Researcher: The target is a DUF4248 domain-containing protein from Bacteroidota: MKRLEMTPKDVVQITAKSERYGREQIKKIKLHYKKQPHQILTIEEYCQYSGLDYQNILIFLNAHR

The starting antibody Fv is: VH: QVQLVQSGSELKKPGASVRISCKASGYTFTSYPINWVRQAPGQGLEWMGWIIALDGEPTYAQAFTGRFVFSLDTSVNTAYLQINSLEAGDTAVYYCARGTRLRILSLAYWGQGTLVTVSS VL: QSALTQPPSASGSPGQSVTISCTGTSSNIGDFDIVSWYQQHPGSAPKLIIYEVSKRPSGVPDRFSGSKSGNTASLTVSGLQAEDEADYYCSSLDSNTLFVFGGGTKLTVL

The predicted pose of the binder on its target:
Amino acid sequence: MKRLEMTPKDVVQITAKSERYGREQIKKIKLHYKKQPHQILTIEEYCQYSGLDYQNILIFLNAHR
Amino acid sequence: QVQLVQSGSELKKPGASVRISCKASGYTFTSYPINWVRQAPGQGLEWMGWIIALDGEPTYAQAFTGRFVFSLDTSVNTAYLQINSLEAGDTAVYYCARGTRLRILSLAYWGQGTLVTVSS
Amino acid sequence: QSALTQPPSASGSPGQSVTISCTGTSSNIGDFDIVSWYQQHPGSAPKLIIYEVSKRPSGVPDRFSGSKSGNTASLTVSGLQAEDEADYYCSSLDSNTLFVFGGGTKLTVL
């Protein structure tokens, strides 16, 4: 299944930081994109904000199934 | 105990092909990617890419997207690296390696290496 | 050239401390705490000695320590012993290339 949502656990997998850090990063980036509370942050949006290559990050996250 | 055991050294002529094997034991083979790493004589380590053992999907580093082919045989817990159209610059030791459960790129387990020598 | 820059050599006397640097960019060391260090003796496969910046695998002596600041990771070998003479490589997740090794540092024990 292709992934869409960037979760706090996904942030932990790519940064090795805490789940709390992951939740705060996702919250910060959602605010940057002016998202409503019920809307998700996509992996692509996370990568765009963070200056990361979307395809490589997706490949990396999928390797941790 | 996790082990990765590679096939023996190879002496080849330019233009030939070679296939290196990496037999895994001591863990569930399909649960971890197998990484391939090259080290030319007197040089540093160079990540070539990995193959997902569960579905056989390879990912190659940019420099290795042509003549290098990763594959698996899950029935014998073995990963393979095939190098086609060998060139003198392919002379190197080739390692297979596996990461930890949480960090697939922290390469905790290594094969012993396979020397491939390409000489006319 | 590697995207992670290490000094080509380092040296120290027995009992002293040596620090080996590994400098990258925000796309690797800066953004990720997925930094590893490997020790390689001549004729042998690399051995993982540090992962996640500062963690040691079981069996690695505590005289090996790791840290990072900004885009630079550091490996410190304290209480230097003759057996520590080896090549040392850093590595990191890299958003542009997935994975990158540093160019390596030859540590000499004088």
């Amino acid at each position: 299944m292709k992934r869409l949502e960037m979760t706090p656990k996904d942030v932990v997998q790519i940064t090795a930081k805490s789940e709390r850090y992951g939740r705060e990063q996702i919250k910060k980036i959602k605010l940057h994109y002016k998202k409503q509370p019920h809307q998700i942050l996509t992996i692509e949006e996370y990568c765009q904000y963070s200056g990361l290559d979307y395809q490589n990050i997706l490949i990396f996250l999928n390797a941790h199934r | 105990q996790v082990q990765l055991v590679q096939s023996g050294s190879e002496l080849k002529k330019p233009g030939a092909s070679v296939r290196i094997s990496c037999k895994a034991s001591g863990y569930t083979f399909t649960s971890y990617p197998i990484n391939w790493v090259r080290q030319a004589p007197g040089q540093g380590l160079e990540w070539m890419g990995w193959i997902i053992a569960l579905d056989g999907e390879p990912t190659y580093a940019q420099a290795f997207t042509g003549r290098f082919v990763f594959s698996l045989d899950t029935s014998v817990n073995t990963a393979y690296l095939q190098i086609n159209s060998l060139e003198a610059g392919d002379t190197a030791v080739y390692y297979c390696a596996r990461g930890t459960r949480l960090r697939i790129l922290s390469l905790a387990y290594w094969g012993q290496g396979t020397l491939v020598t390409v000489s006319s | 050239q590697s995207a992670l820059t290490q000094p080509p050599s380092a040296s120290g006397s027995p009992g002293q401390s040596v620090t080996i640097s590994c400098t990258g960019t925000s796309s690797n060391i800066g953004d990720f705490d997925i930094v590893s260090w490997y020790q390689q003796h001549p004729g042998s496969a690399p051995k993982l000695i540090i992962y996640e910046v500062s963690k040691r695998p079981s069996g690695v002596p505590d005289r090996f320590s790791g840290s990072k600041s900004g885009n630079t990771a550091s490996l410190t070998v304290s209480g230097l012993q003759a057996e520590d003479e080896a090549d040392y490589y850093c590595s990191s997740l890299d958003s542009n290339t997935l994975f990158v090794f540093g160019g390596g540092t030859k540590l000499t024990v004088l």

Where is the site?

Modeller: It centres on target Q13 to K17 and S50 to R65, including helical I14, I59, F60 and A63. Each chain is numbered sequentially. All structures and binding outcomes here are model predictions, with no assay behind them. Each variant is built on the template, the best design so far, and compared with it.

Researcher: Light-chain L98 in CDR-L3 rests against target N56. What about L to I at position 98?

Modeller: Predicted binding is essentially unchanged, so the template stays. The isoleucine keeps N56 and also reaches target I59, without evident benefit.

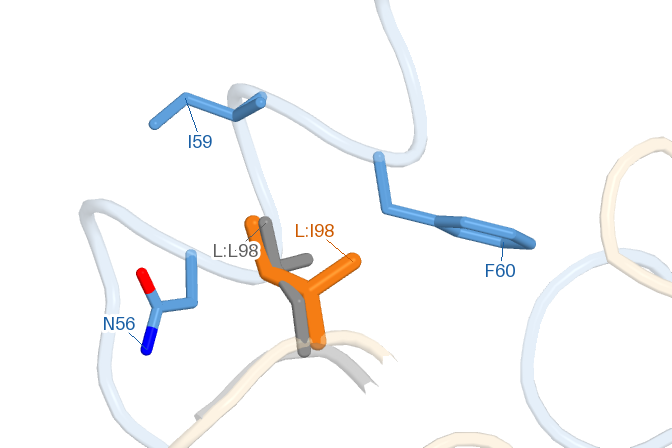
Light-chain L to I at position 98 near target N56, I59 and F60, with the old side chain gray, the new orange and the target blue. Here and below, any dashes link polar atoms that lie close in one sampled model; the text counts only contacts that most of the models share.

Researcher: Light-chain D31 in CDR-L1 only grazes target T15, K17, S50 and L52. And D to F at position 31?

Modeller: That is predicted to boost binding greatly and becomes the template. The ring settles against T15, S50 and L52, probably covering surface that a short, charged aspartate cannot. Light-chain F32 and I34 gain target I57 and F60 respectively, and light-chain S95 hydrogen-bonds to the target D53 backbone.

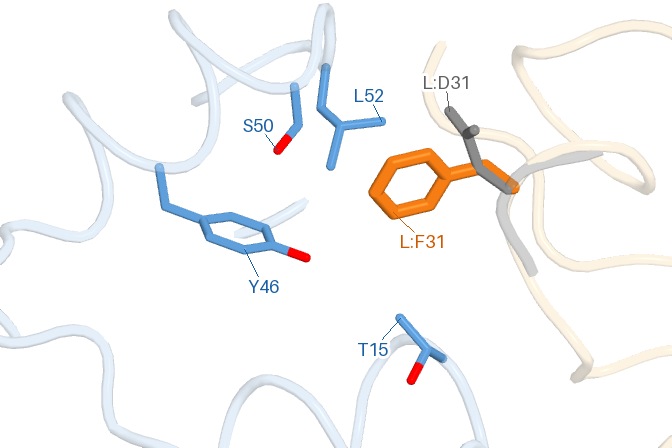
Light-chain D to F at position 31, with target T15, Y46, S50 and L52.

Researcher: Next are heavy-chain L to Y at position 102 and light-chain F to L at position 32. The CDR-H3 leucine has a backbone hydrogen bond to target H64; the phenylalanine contacts target I14, T15, L52 and I57.

Modeller: The variant ranks far lower, with no reliable placement on the target. Leucine may underfill that largely hydrophobic patch, but either substitution could be responsible.

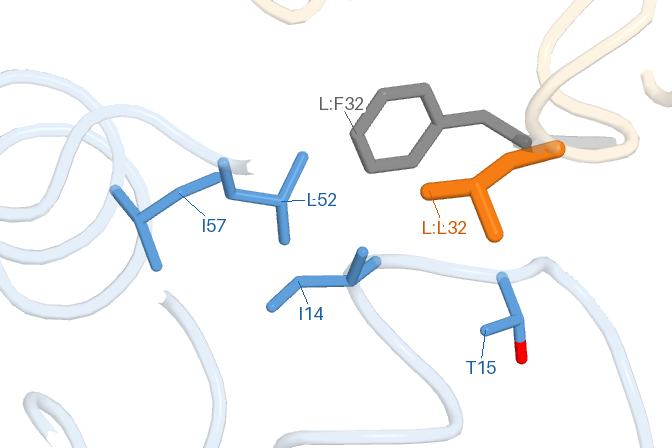
Light-chain F to L at position 32, with target I14, T15, L52 and I57.

Researcher: Light-chain S95 touches target L52 and hydrogen-bonds to D53 and N56. What does S to T at position 95 do?

Modeller: It ranks about level and is not kept. The contacts persist, presumably because threonine retains the hydroxyl.

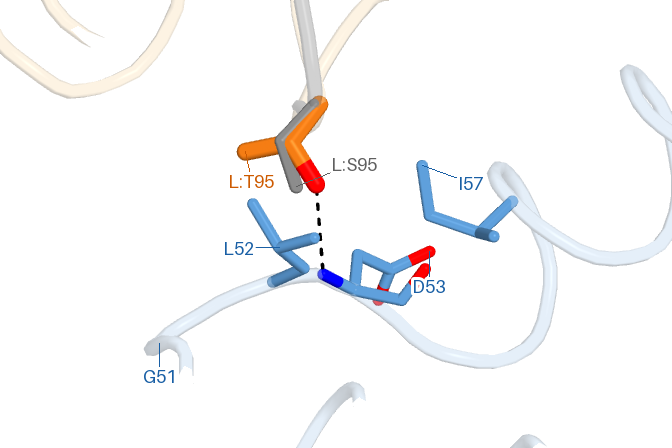
Light-chain S to T at position 95, with target G51, L52, D53 and I57.

Researcher: How about heavy-chain T to H at position 59, which skims target I59, with light-chain F to L at position 31, which covers T15, S50 and L52?

Modeller: The modelled interaction gets much weaker. The histidine only brushes target N56 and I59, while the leucine keeps just L52. Losing the ring's breadth is a plausible cause, though untested alone.

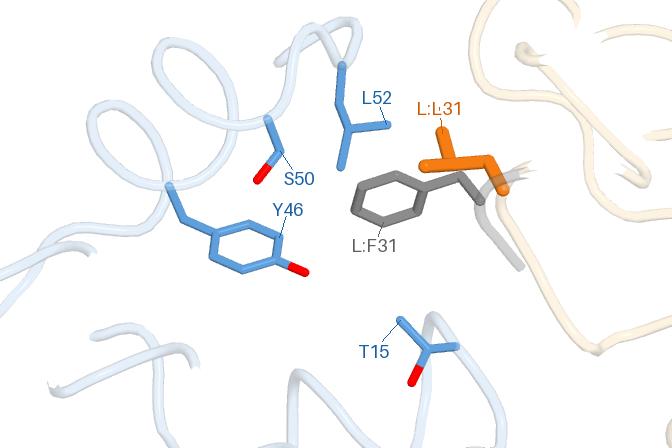
Light-chain F to L at position 31, with target T15, Y46, S50 and L52.

Researcher: Heavy-chain D55 forms a salt bridge with target R65, and heavy-chain R103 lies against target A16. What about D to Q at position 55 with R to K at position 103?

Modeller: The ranking hardly moves, so the template stands. The glutamine hydrogen-bonds to the target N62 backbone, and the lysine finds no lasting contact. Neither original contact seems essential.

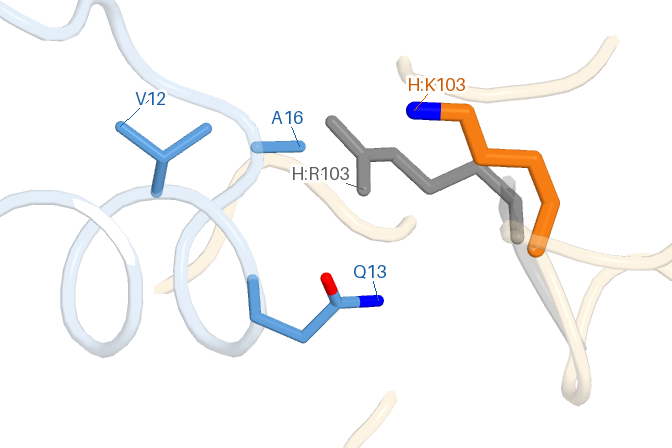
Heavy-chain R to K at position 103, with target V12, Q13 and A16.

Researcher: Light-chain N96 makes a backbone hydrogen bond to target N56. And N to D at position 96?

Modeller: This is predicted to weaken binding sharply, leaving the docking uncertain. A backbone bond alone does not explain that; the new negative charge may be unwelcome near target D53.

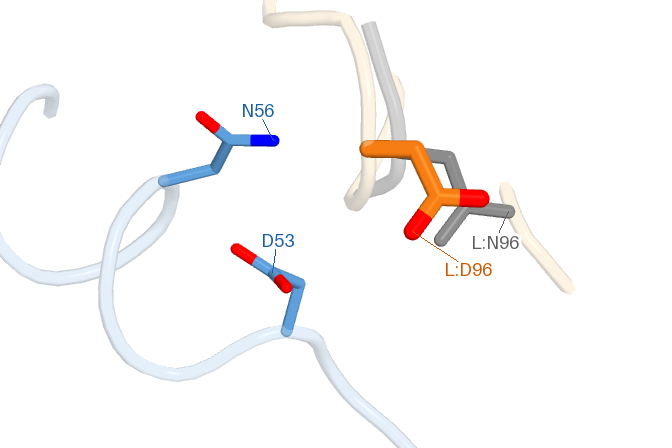
Light-chain N to D at position 96, overlaid on the template's pose, with target D53 and N56.

Researcher: Take heavy-chain L to I at position 102, which bonds to target H64, with light-chain F to D at position 31, beside T15, S50 and L52.

Modeller: Together they rank far lower. The isoleucine scarcely reaches H64, the aspartate only grazes T15 and L52, and the neighbouring contacts that arrived with the ring disappear. Undoing that earlier gain probably explains much of the drop.

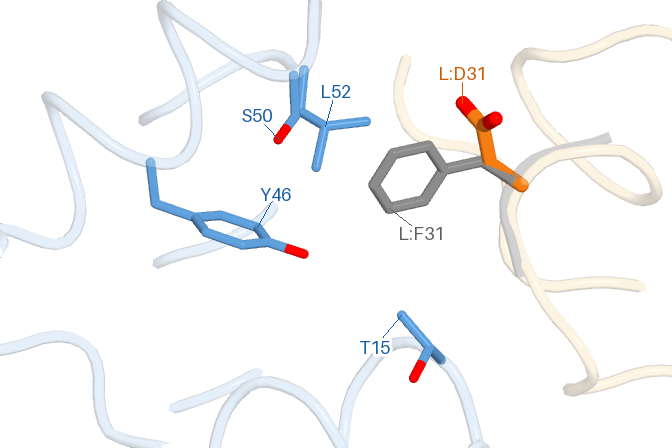
Light-chain F to D at position 31, with target T15, Y46, S50 and L52.

Researcher: Light-chain I34 contacts target I14 and F60. What about I to K at position 34, plus light-chain S to T at position 95, by target L52, D53 and N56?

Modeller: The pair is predicted to strengthen binding, and both enter the template. The lysine lies along target I14, T15 and A16 and hydrogen-bonds to the Q13 backbone. The threonine preserves its predecessor's contacts and was neutral alone, so the lysine's long chain and polar tip likely account for the gain.

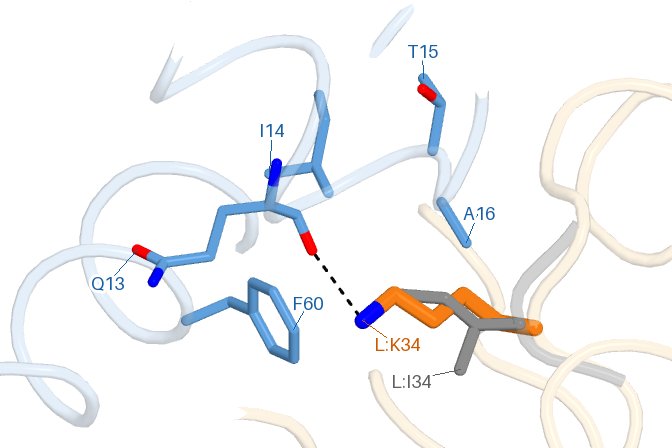
Light-chain I to K at position 34, with target Q13, I14, T15, A16 and F60.

Researcher: Heavy-chain L102 now just brushes target H64, and light-chain L93 meets target F60. What of L to F at position 102 with L to N at position 93?

Modeller: They are predicted to diminish binding greatly. Each retains its contact, but heavy-chain W50 and L105 lose F60, even as light-chain F32 and L98 gain it. A polar amide may disturb this hydrophobic cluster, although the added ring could also contribute.

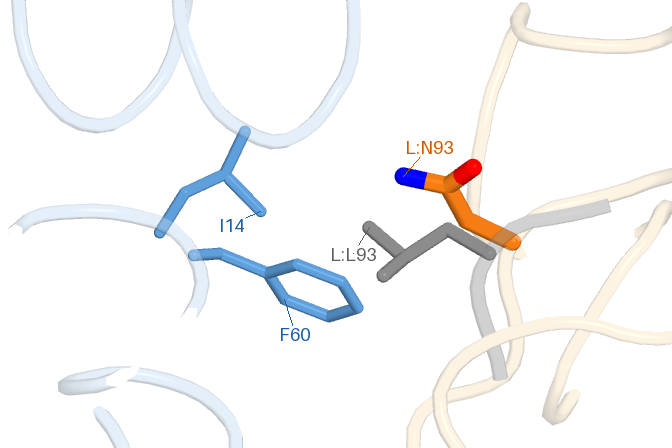
Light-chain L to N at position 93, with target I14 and F60.

Researcher: Light-chain D33 pairs backbones with target T15, touches A16 and forms a salt bridge with K17. How does D to G at position 33 fare with light-chain L to I at position 98, beside target N56?

Modeller: It ranks much lower, without a dependable pose. The isoleucine was harmless earlier, which implicates glycine: it removes the salt bridge and may loosen the loop.

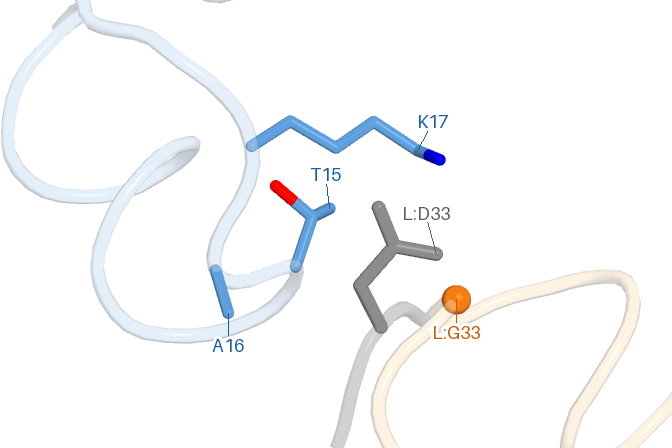
Light-chain D to G at position 33, overlaid on the template's pose, with target T15, A16 and K17.

Researcher: And heavy-chain P to V at position 33, in CDR-H1, with heavy-chain L to R at position 102? The old residues only skim target A63 and H64 respectively.

Modeller: The modelled interaction gets stronger, and both are carried forward. The valine remains marginal at A63, while the arginine makes a backbone hydrogen bond to target Q13. That bond may help, but the substitutions are not tested separately.

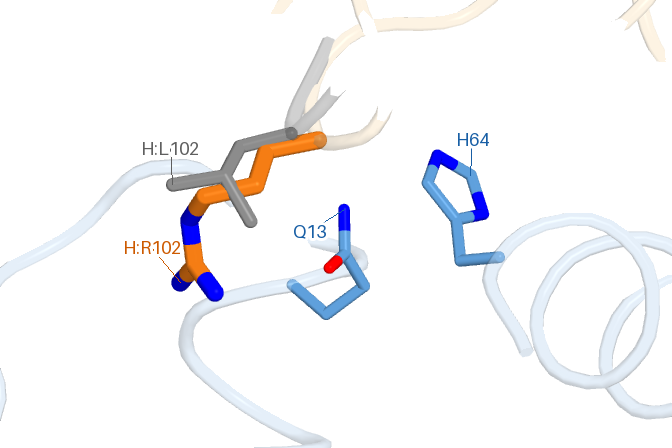
Heavy-chain L to R at position 102, with target Q13 and H64.

Researcher: Consider heavy-chain I to L at position 52, against target A63, with light-chain F to G at position 31, against T15, S50 and L52.

Modeller: This ranks lower. The leucine keeps A63, but glycine hardly reaches T15, and light-chain D33 loses its packing against target A16 and K17. Again, the missing ring is the likelier cause.

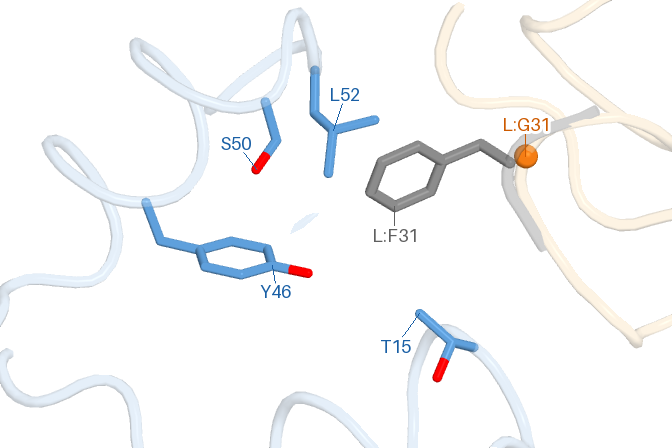
Light-chain F to G at position 31, with target T15, Y46, S50 and L52.

Researcher: What about heavy-chain I to M at position 52, by target A63, with heavy-chain R to K at position 102, bonded to target Q13?

Modeller: Predicted binding holds steady, as does the template. Methionine keeps A63 and adds target R65, and lysine preserves the Q13 bond, suggesting that either long, basic residue serves.

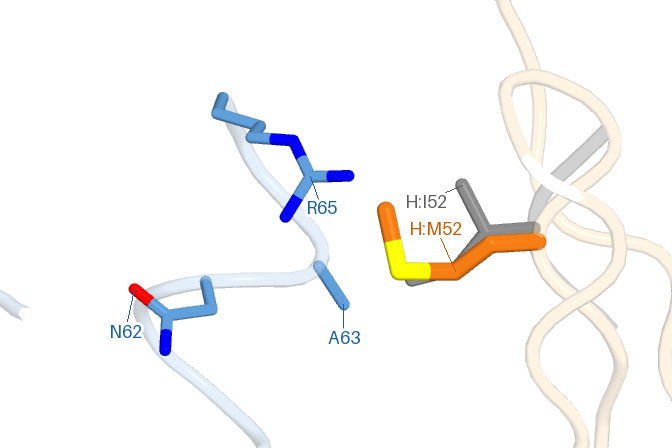
Heavy-chain I to M at position 52, with target N62, A63 and R65.

Researcher: Heavy-chain I104 contacts target F60 and H64, and light-chain L98 touches target N56. What happens with I to S at position 104 and L to Y at position 98?

Modeller: Binding is predicted to weaken severely, and no convincing pose emerges. Serine may leave F60 exposed, or tyrosine may crowd the helix.

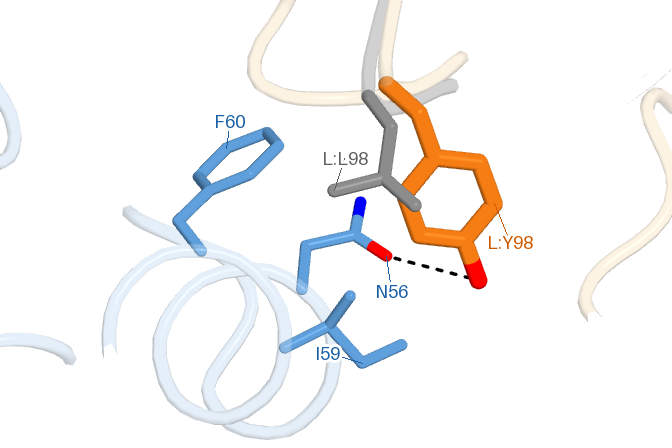
Light-chain L to Y at position 98, with target N56, I59 and F60.

Researcher: Which design is best overall?

Modeller: The template with light-chain F31, K34 and T95 and heavy-chain V33 and R102. It ranks far above the start, with a confidently predicted interface: VH: QVQLVQSGSELKKPGASVRISCKASGYTFTSYVINWVRQAPGQGLEWMGWIIALDGEPTYAQAFTGRFVFSLDTSVNTAYLQINSLEAGDTAVYYCARGTRRRILSLAYWGQGTLVTVSS VL: QSALTQPPSASGSPGQSVTISCTGTSSNIGFFDKVSWYQQHPGSAPKLIIYEVSKRPSGVPDRFSGSKSGNTASLTVSGLQAEDEADYYCSSLDTNTLFVFGGGTKLTVL

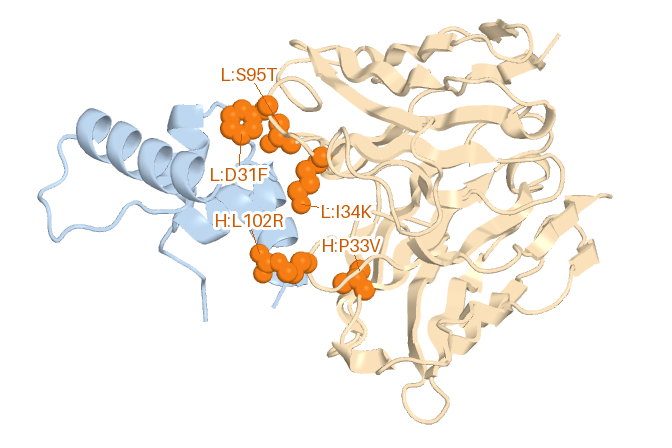
The whole final complex, with the target pale blue, the binder pale orange and side chains that differ from the start as orange spheres.

Researcher: What does this target want from a binder?

Modeller: The predictions favor aromatic rings at light-chain 31 and 32, covering target I14, T15, S50, L52 and I57, and hydrophobic residues around target F60: heavy-chain W50, I104 and L105 and light-chain L93. They also favor light-chain D33 opposite target K17, lysine at light-chain 34 and a long, basic residue at heavy-chain 102 near target Q13, and serine or threonine at light-chain 95.

They argue against aspartate at light-chain 31 or 96. On evidence from paired substitutions, they also discourage shrinking light-chain 31 to 33 or placing small polar residues at light-chain 93 or heavy-chain 104.